# Fitting a minibinder to a Streptomyces NUDIX hydrolase

An open strand edge needs backbone hydrogen bonds, exposed hydrocarbon needs cover, and charged groups need either water or a partner. The site considered here, on a NUDIX hydrolase from Streptomyces, presents all of these close together, and a 90-residue minibinder has to accommodate them at once. The structures and binding effects that follow are computed, not measured.

Target sequence: MSDVVRRSARAILLDGEELVLIKRTKPGREPYWVTVGGGVEADDDTIEAALHREVFEELGGTVDRAELVYLITDQLNGGIGVQYIFAPRLVAMDLTARTGTEFSKPERGAPTRSSGSRSLAMPSVN

Starting binder sequence: EITISFPSLGLTLIITIDPDTDIVRIRIKKQKGAKRKKTPTEEDIEEALEAIKEASKKSGSQNNLPQDAMSPPQQKILEAIIDYLFSLAQ

Predicted starting complex, target first:
Amino acid sequence: MSDVVRRSARAILLDGEELVLIKRTKPGREPYWVTVGGGVEADDDTIEAALHREVFEELGGTVDRAELVYLITDQLNGGIGVQYIFAPRLVAMDLTARTGTEFSKPERGAPTRSSGSRSLAMPSVN
Amino acid sequence: EITISFPSLGLTLIITIDPDTDIVRIRIKKQKGAKRKKTPTEEDIEEALEAIKEASKKSGSQNNLPQDAMSPPQQKILEAIIDYLFSLAQ
Repeated sequence: MSDVVRRSARAILLDGEELVLIKRTKPGREPYWVTVGGGVEADDDTIEAALHREVFEELGGTVDRAELVYLITDQLNGGIGVQYIFAPRLVAMDLTARTGTEFSKPERGAPTRSSGSRSLAMPSVN
Repeated sequence: EITISFPSLGLTLIITIDPDTDIVRIRIKKQKGAKRKKTPTEEDIEEALEAIKEASKKSGSQNNLPQDAMSPPQQKILEAIIDYLFSLAQ
């Protein structure tokens, strides 16, 4: 039986009747659209907490009622990845607060929202 | 705007992409007409997945590579989202 080696939280975000996704572009690759979300980190108290953090980082957004609606597993190197798919309610979105936009500086030690809190993010304890 | 029609399901997706924020918004509209199919088949979901994947590729720059960039786990997530959206539209 393979061990779970990665967990991620993803949001099916509805703003009113519209689904919200993010377009990603990487050098040398075609653009693609992804759900808001990402990997669960050691500092996340729960998988739901990771969802809230990712929505804030990627949209400057706030959600509530994070209901788990889908669970996806996949084979990874060294184990199983589990993706937790939530359908939360989008309460607010302030795109000026995004850390993943062009306003995100590549500076080392640059304060984000209190750089100390970000630097306390610990690796997964698996 | 990008419009994707699924006559077999009686649905249209309306997709907008904000180039300043890279936010993609997808809205579902019911098509006017006599469409009684309420349950999408596996083939319907696959057709929707491929259409959305093609639209995502065309949303990019002139330097796009002509191959699938979406990994199998990302495709599974997108399939789940499509299924969820179609269930809401029913």

The binder's strand 3 pairs with the target strand running from L19 to K23. Its helix 1 lies against target W33, while helix 2 crosses the target's sheet. Each candidate makes one or more substitutions in the incumbent, the best design so far, and is compared with it.

## I23->L/I81->A

Binder I23, on strand 3, touches target L59 and L95. Binder I81, on helix 2, touches target I12, L19 and T35. Would I23->L/I81->A be a gain or a loss for binding?

Prediction: A gain, and this candidate becomes the incumbent.

The leucine rests against target M93, and the alanine keeps target I12 and L19 while giving up T35. Reshaping one side chain and shrinking another may seat the binder more comfortably, but neither substitution can be credited alone.

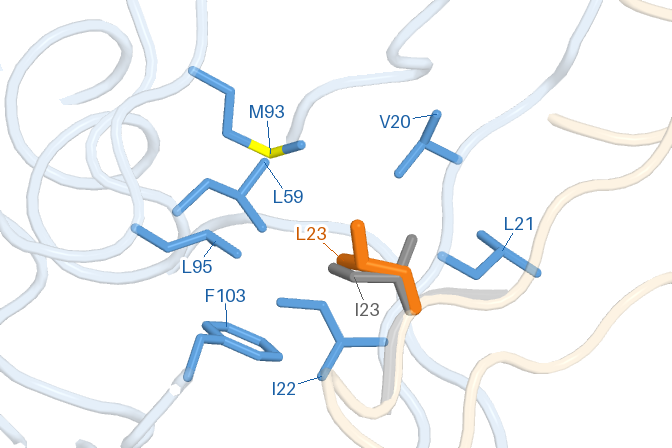
I23->L, with the old side chain gray, the new one orange and target residues, including L59, M93 and L95, blue. Dashes in these pictures mark polar contacts in a single prediction; only those that persist from model to model count as bonds in the text.

## K76->F

On helix 2, binder K76 lies against target I72 and forms a salt bridge with target D74. Which binds more strongly, K76->F or the incumbent?

Prediction: The incumbent is expected to bind more strongly.

Phenylalanine only grazes target I72 and cannot form the salt bridge. Lysine probably suits this spot because it offers both a hydrocarbon stem and a charged tip.

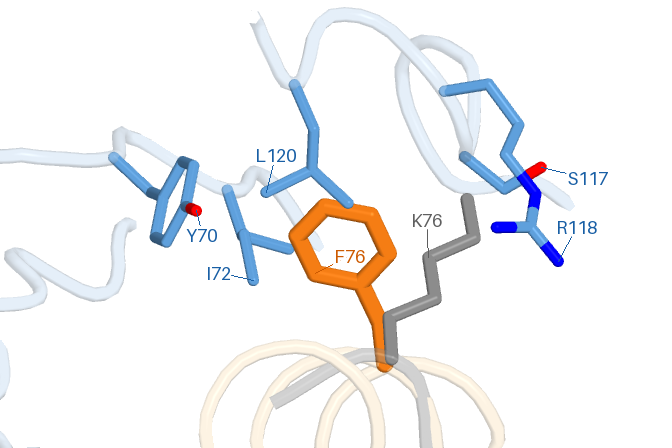
K76->F near target Y70 and I72, with the old binder laid onto the new pose.

## I2->S

Binder I2, on strand 1, makes only glancing contact with target W33. How does I2->S fare against the incumbent?

Prediction: It fares worse.

Serine makes no lasting target contact. Binder I15 and I17 also lose target W33, although binder L78 gains it. The isoleucine may matter mainly by holding its neighbours in position.

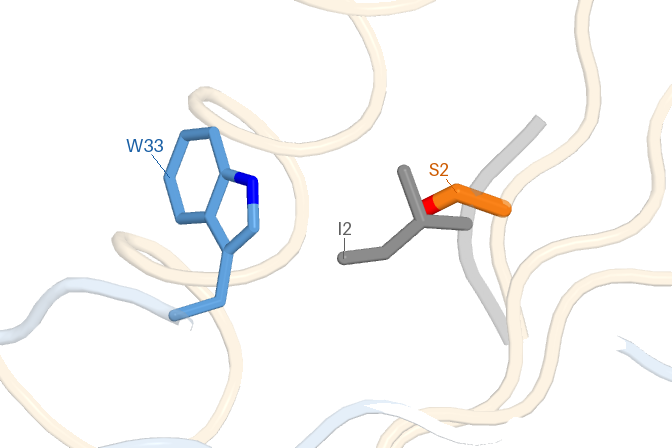
I2->S shown with target W33.

## D83->R

Binder D83, on helix 2, just brushes target Y70. Does D83->R improve binding?

Prediction: Yes, computed binding goes up, and the substitution is carried forward.

Arginine also just brushes target Y70, so the contacts do not explain the gain. Replacing a negative charge with a positive one might help at longer range.

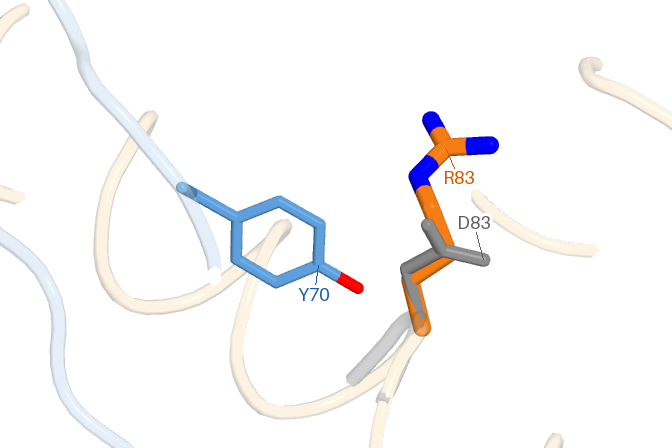
D83->R shown with target Y70.

## R27->K

On strand 3, binder R27 lightly touches target E17 and E18. Would R27->K bring a gain or a loss?

Prediction: Neither one, so the incumbent keeps R27.

Lysine settles against target E18, while elsewhere binder K57 loses its salt bridge to target E30. Either positive side chain seems acceptable beside this acidic loop.

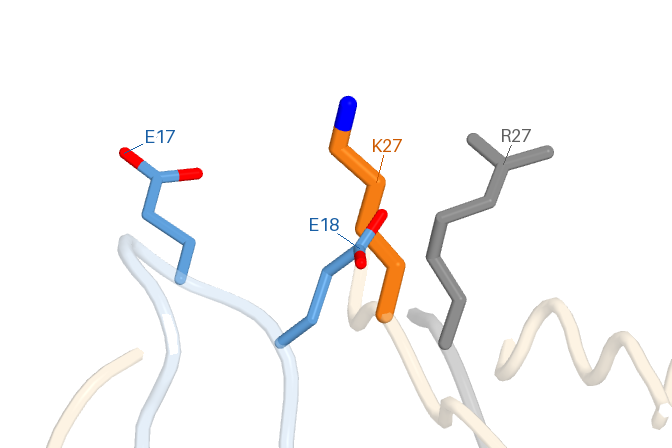
R27->K beside target E17 and E18.

## I15->K

Binder I15, on strand 2, helps cover target W33. Ranked against the incumbent, is I15->K stronger or weaker?

Prediction: The candidate appears weaker.

Lysine hardly reaches the tryptophan, and binder A55 loses contact with it too. A flexible, charged side chain probably makes a poor wall for the hydrophobic pocket that receives this ring.

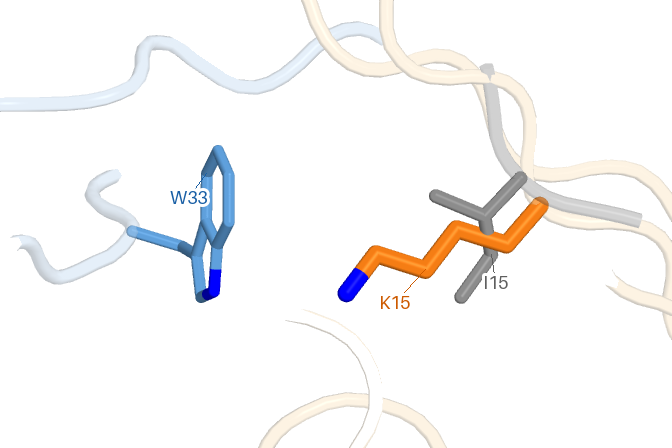
I15->K beside target W33.

## R83->K

Binder R83 sits on helix 2, in faint contact with target Y70. How does R83->K compare with the incumbent?

Prediction: It fares about equally, and R83 stays.

Lysine makes the same faint contact. Since arginine improves on aspartate and lysine matches arginine, charge is a likelier explanation than a particular shape.

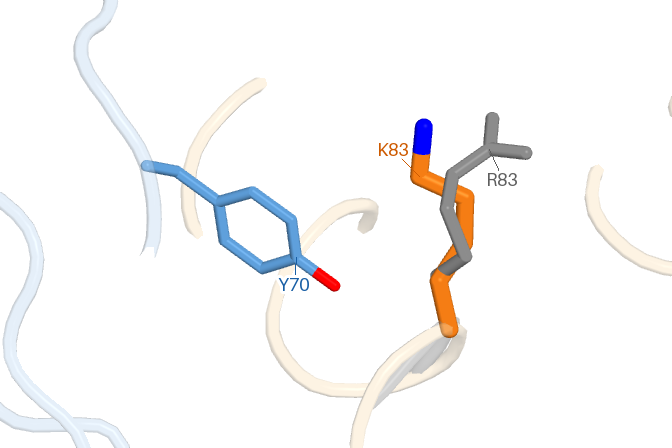
R83->K shown with target Y70.

## K57->M/A69->W

Binder K57, on helix 1, forms a salt bridge with target E30, and binder A69, in a loop, touches target Y32. Does K57->M/A69->W strengthen binding?

Prediction: No, modelled binding is worse.

Methionine has no stable target partner. The new tryptophan meets target W33, and neighbouring binder M70 moves from target Y32 to W33 and V34. The rearranged loop may be costly, since other candidates lose the salt bridge without penalty, but the two substitutions are not tested separately.

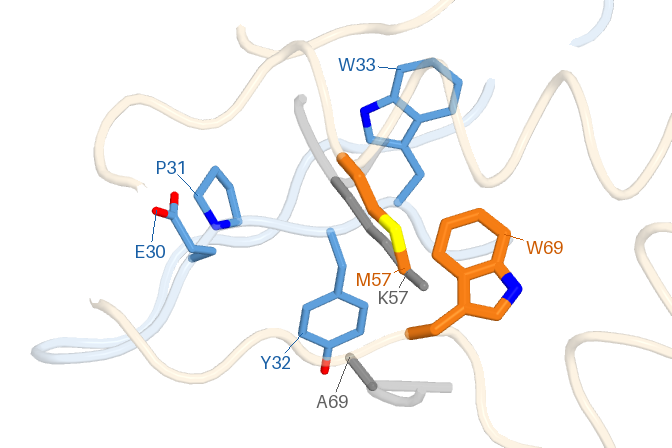
K57->M/A69->W with target E30, P31, Y32 and W33.

## Q74->V/R83->L

Both binder positions lie on helix 2, where Q74 skims target Y32 and V34, and R83 skims target Y70. Is Q74->V/R83->L a gain or a loss?

Prediction: A large loss.

Valine touches target W33 and V34 only lightly, and leucine finds no steady contact. Farther away, binder L23 trades target M93 for L59. Removing the positive charge could contribute, as could valine's poor fit to helical backbones.

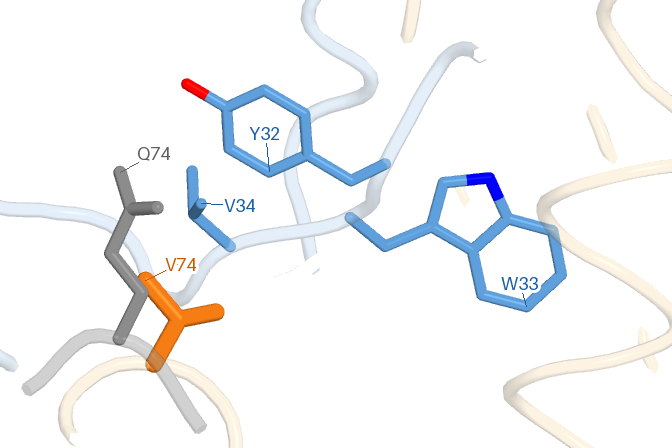
Q74->V with target Y32, W33 and V34.

## Y84->E

Binder Y84, on helix 2, spreads across target I12, L14, Y70 and A87. How does Y84->E fare?

Prediction: It fares worse than the incumbent.

Glutamate retains only a marginal contact with target L14. This largely nonpolar patch probably needs the broad cover of a ring, which a smaller, charged side chain cannot supply.

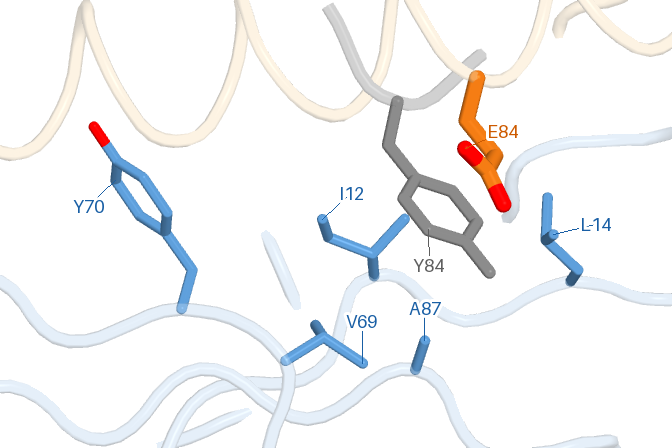
Y84->E with target I12, L14, V69, Y70 and A87.

## V24->I

On strand 3, binder V24 shares a backbone hydrogen bond with target L21 and nestles among target L21, K23 and W33. Does V24->I make binding better?

Prediction: No, it is expected to bind worse.

The hydrogen bond survives, but the pose shifts. Isoleucine loses target K23, and binder I15 and A55 come away from target W33. The space seems too snug for even one extra carbon.

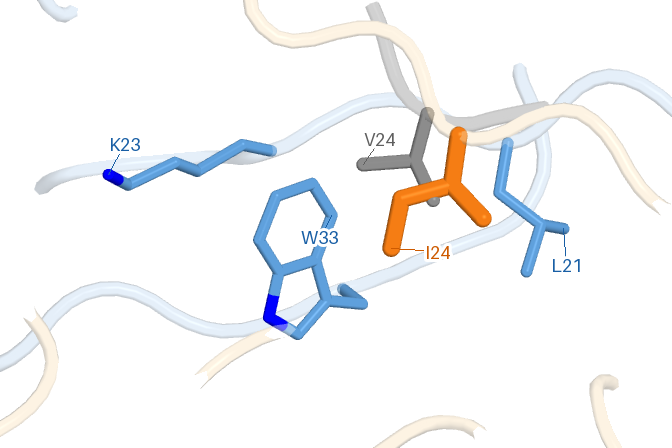
V24->I among target L21, K23 and W33.

## I26->F/K57->S

Binder I26, on strand 3, meets target L19 through both side-chain packing and a backbone hydrogen bond. On helix 1, binder K57 pairs with target E30. Would I26->F/K57->S be a gain or a loss?

Prediction: Neither, and the incumbent stands.

Phenylalanine keeps the hold on target L19 and extends to target L21 and W33. Serine touches target E30 without a salt bridge. Both substitutions may be harmless, or their effects may cancel.

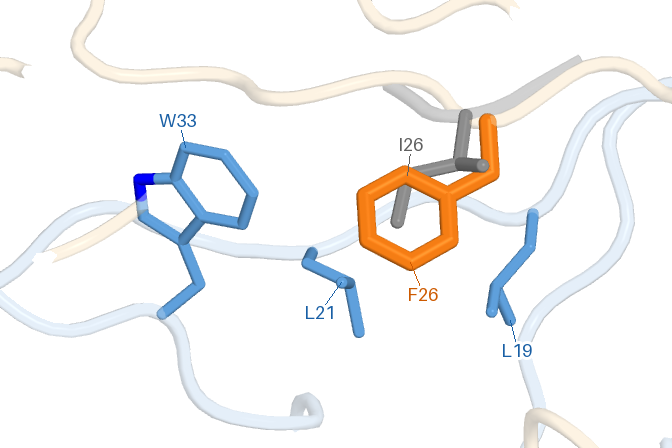
I26->F with target L19, L21 and W33.

## S56->F/G60->Y

Binder S56, on helix 1, sits against target Y32 and W33. In the following loop, binder G60 grazes target K23 and P31. Which binds more strongly, S56->F/G60->Y or the incumbent?

Prediction: The incumbent, by a wide computed margin.

Both new rings reach target K23 and P31, and the tyrosine hydrogen-bonds to that lysine. However, binder V24 loses target K23, and binder A55 loses target W33. The added bulk plausibly disturbs an existing fit, so new contacts need not mean a better interface.

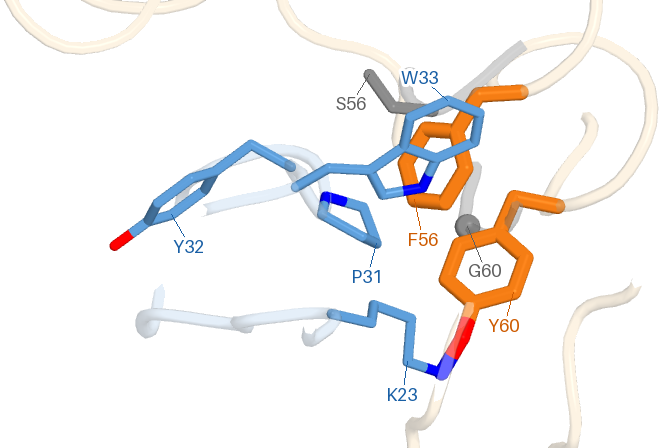
S56->F/G60->Y with target K23, P31, Y32 and W33.

## L23->E/M70->I

In the incumbent, strand 3 residue L23 rests on target M93 and L95, and loop residue M70 on target Y32. How does L23->E/M70->I fare by comparison?

Prediction: It fares far worse.

Glutamate keeps only target M93, isoleucine scarcely meets target Y32, and binder T21 loses its backbone hydrogen bond to target R98. Placing a charge among hydrophobic groups is a likely cost, though the loop substitution may share the blame.

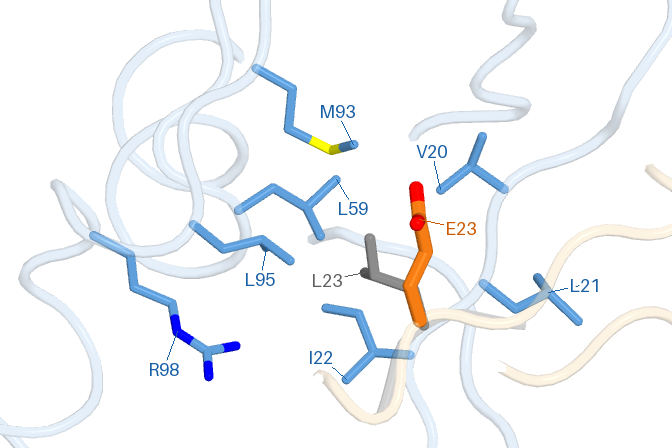
L23->E with target residues including L59, M93, L95 and R98.

## I77->N

Binder I77, on helix 2, contacts target R10, T35, Q83 and I85. Does I77->N improve binding?

Prediction: Yes, modelled binding goes up, making this the new incumbent.

Asparagine gives up target I85, stays against target R10 and hydrogen-bonds to target T35 and Q83. Its amide probably satisfies polar groups that isoleucine can only cover. Binder L78 also gains contact with target L21.

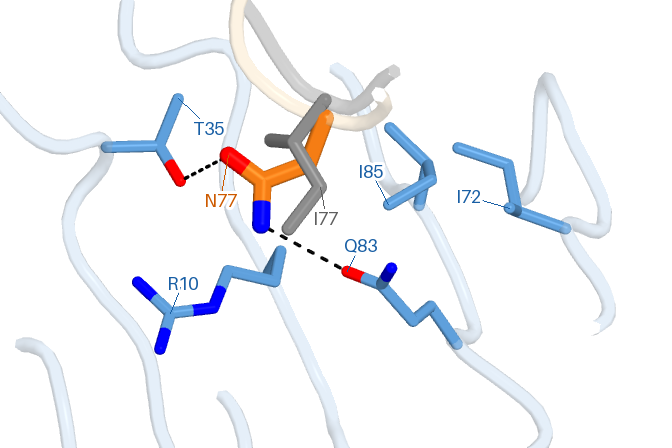
I77->N with target R10, T35, I72, Q83 and I85.

## S61->N/L85->M

Binder S61, in a loop, has no persistent target contact, while binder L85, on helix 2, touches target L19. Would S61->N/L85->M be a gain or a loss?

Prediction: Neither one, so the pair is not kept.

Asparagine remains unengaged, and methionine takes over the contact with target L19. Each substitution preserves the local chemistry, which likely explains the tie.

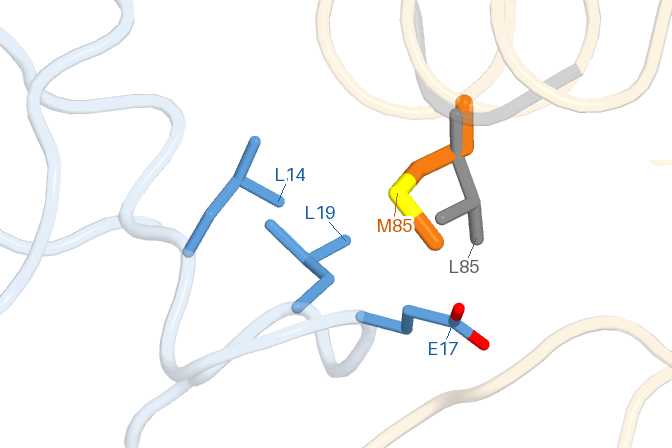
L85->M with target L14, E17 and L19.

## I23->L/I77->N/I81->A/D83->R

The best design overall carries these four substitutions. It is predicted to bind far better than the starting design, and its interface is modelled with confidence.

Final binder sequence: EITISFPSLGLTLIITIDPDTDLVRIRIKKQKGAKRKKTPTEEDIEEALEAIKEASKKSGSQNNLPQDAMSPPQQKNLEAAIRYLFSLAQ

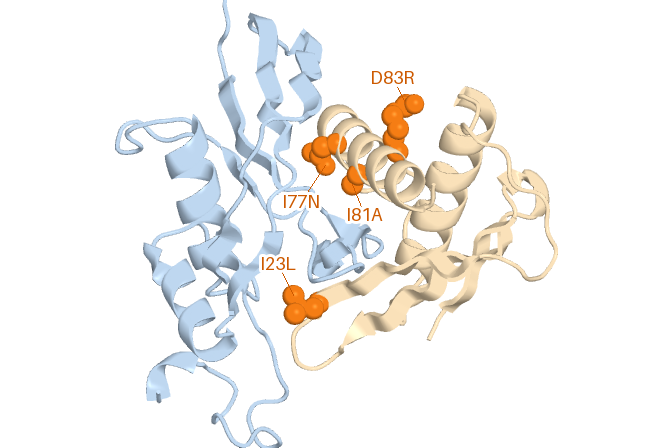
The whole final complex, with the target pale blue, the binder pale orange and side chains that differ from the start as orange spheres.

What does this target want from a binder? The predictions favor a paired strand, in which binder positions 22, 24 and 26 make backbone hydrogen bonds to target K23, L21 and L19. Along it, they favor a hydrophobic side chain at 23, facing target M93 and L95, and valine over isoleucine at 24. Binder R25 pairs with target D15 and E18. Around target W33, they favor a close-fitting pocket of binder I15, I17, V24, I52 and A55, bordered by small S56 and S59 and apparently supported by I2.

On helix 2, the favored chemistry follows the surface beneath. Lysine at 76 meets target D74, asparagine at 77 meets target T35 and Q83, and tyrosine at 84 covers the patch around target I12 and Y70. Alanine suffices at 81, at least alongside binder L23, and either arginine or lysine serves at 83.

The predictions argue against putting charges into the hydrophobic contacts at binder positions 15, 84 and probably 23, trading the lysine at 76 for an aromatic ring, or crowding the rim of the target W33 pocket with large rings at binder 56 and 60 together.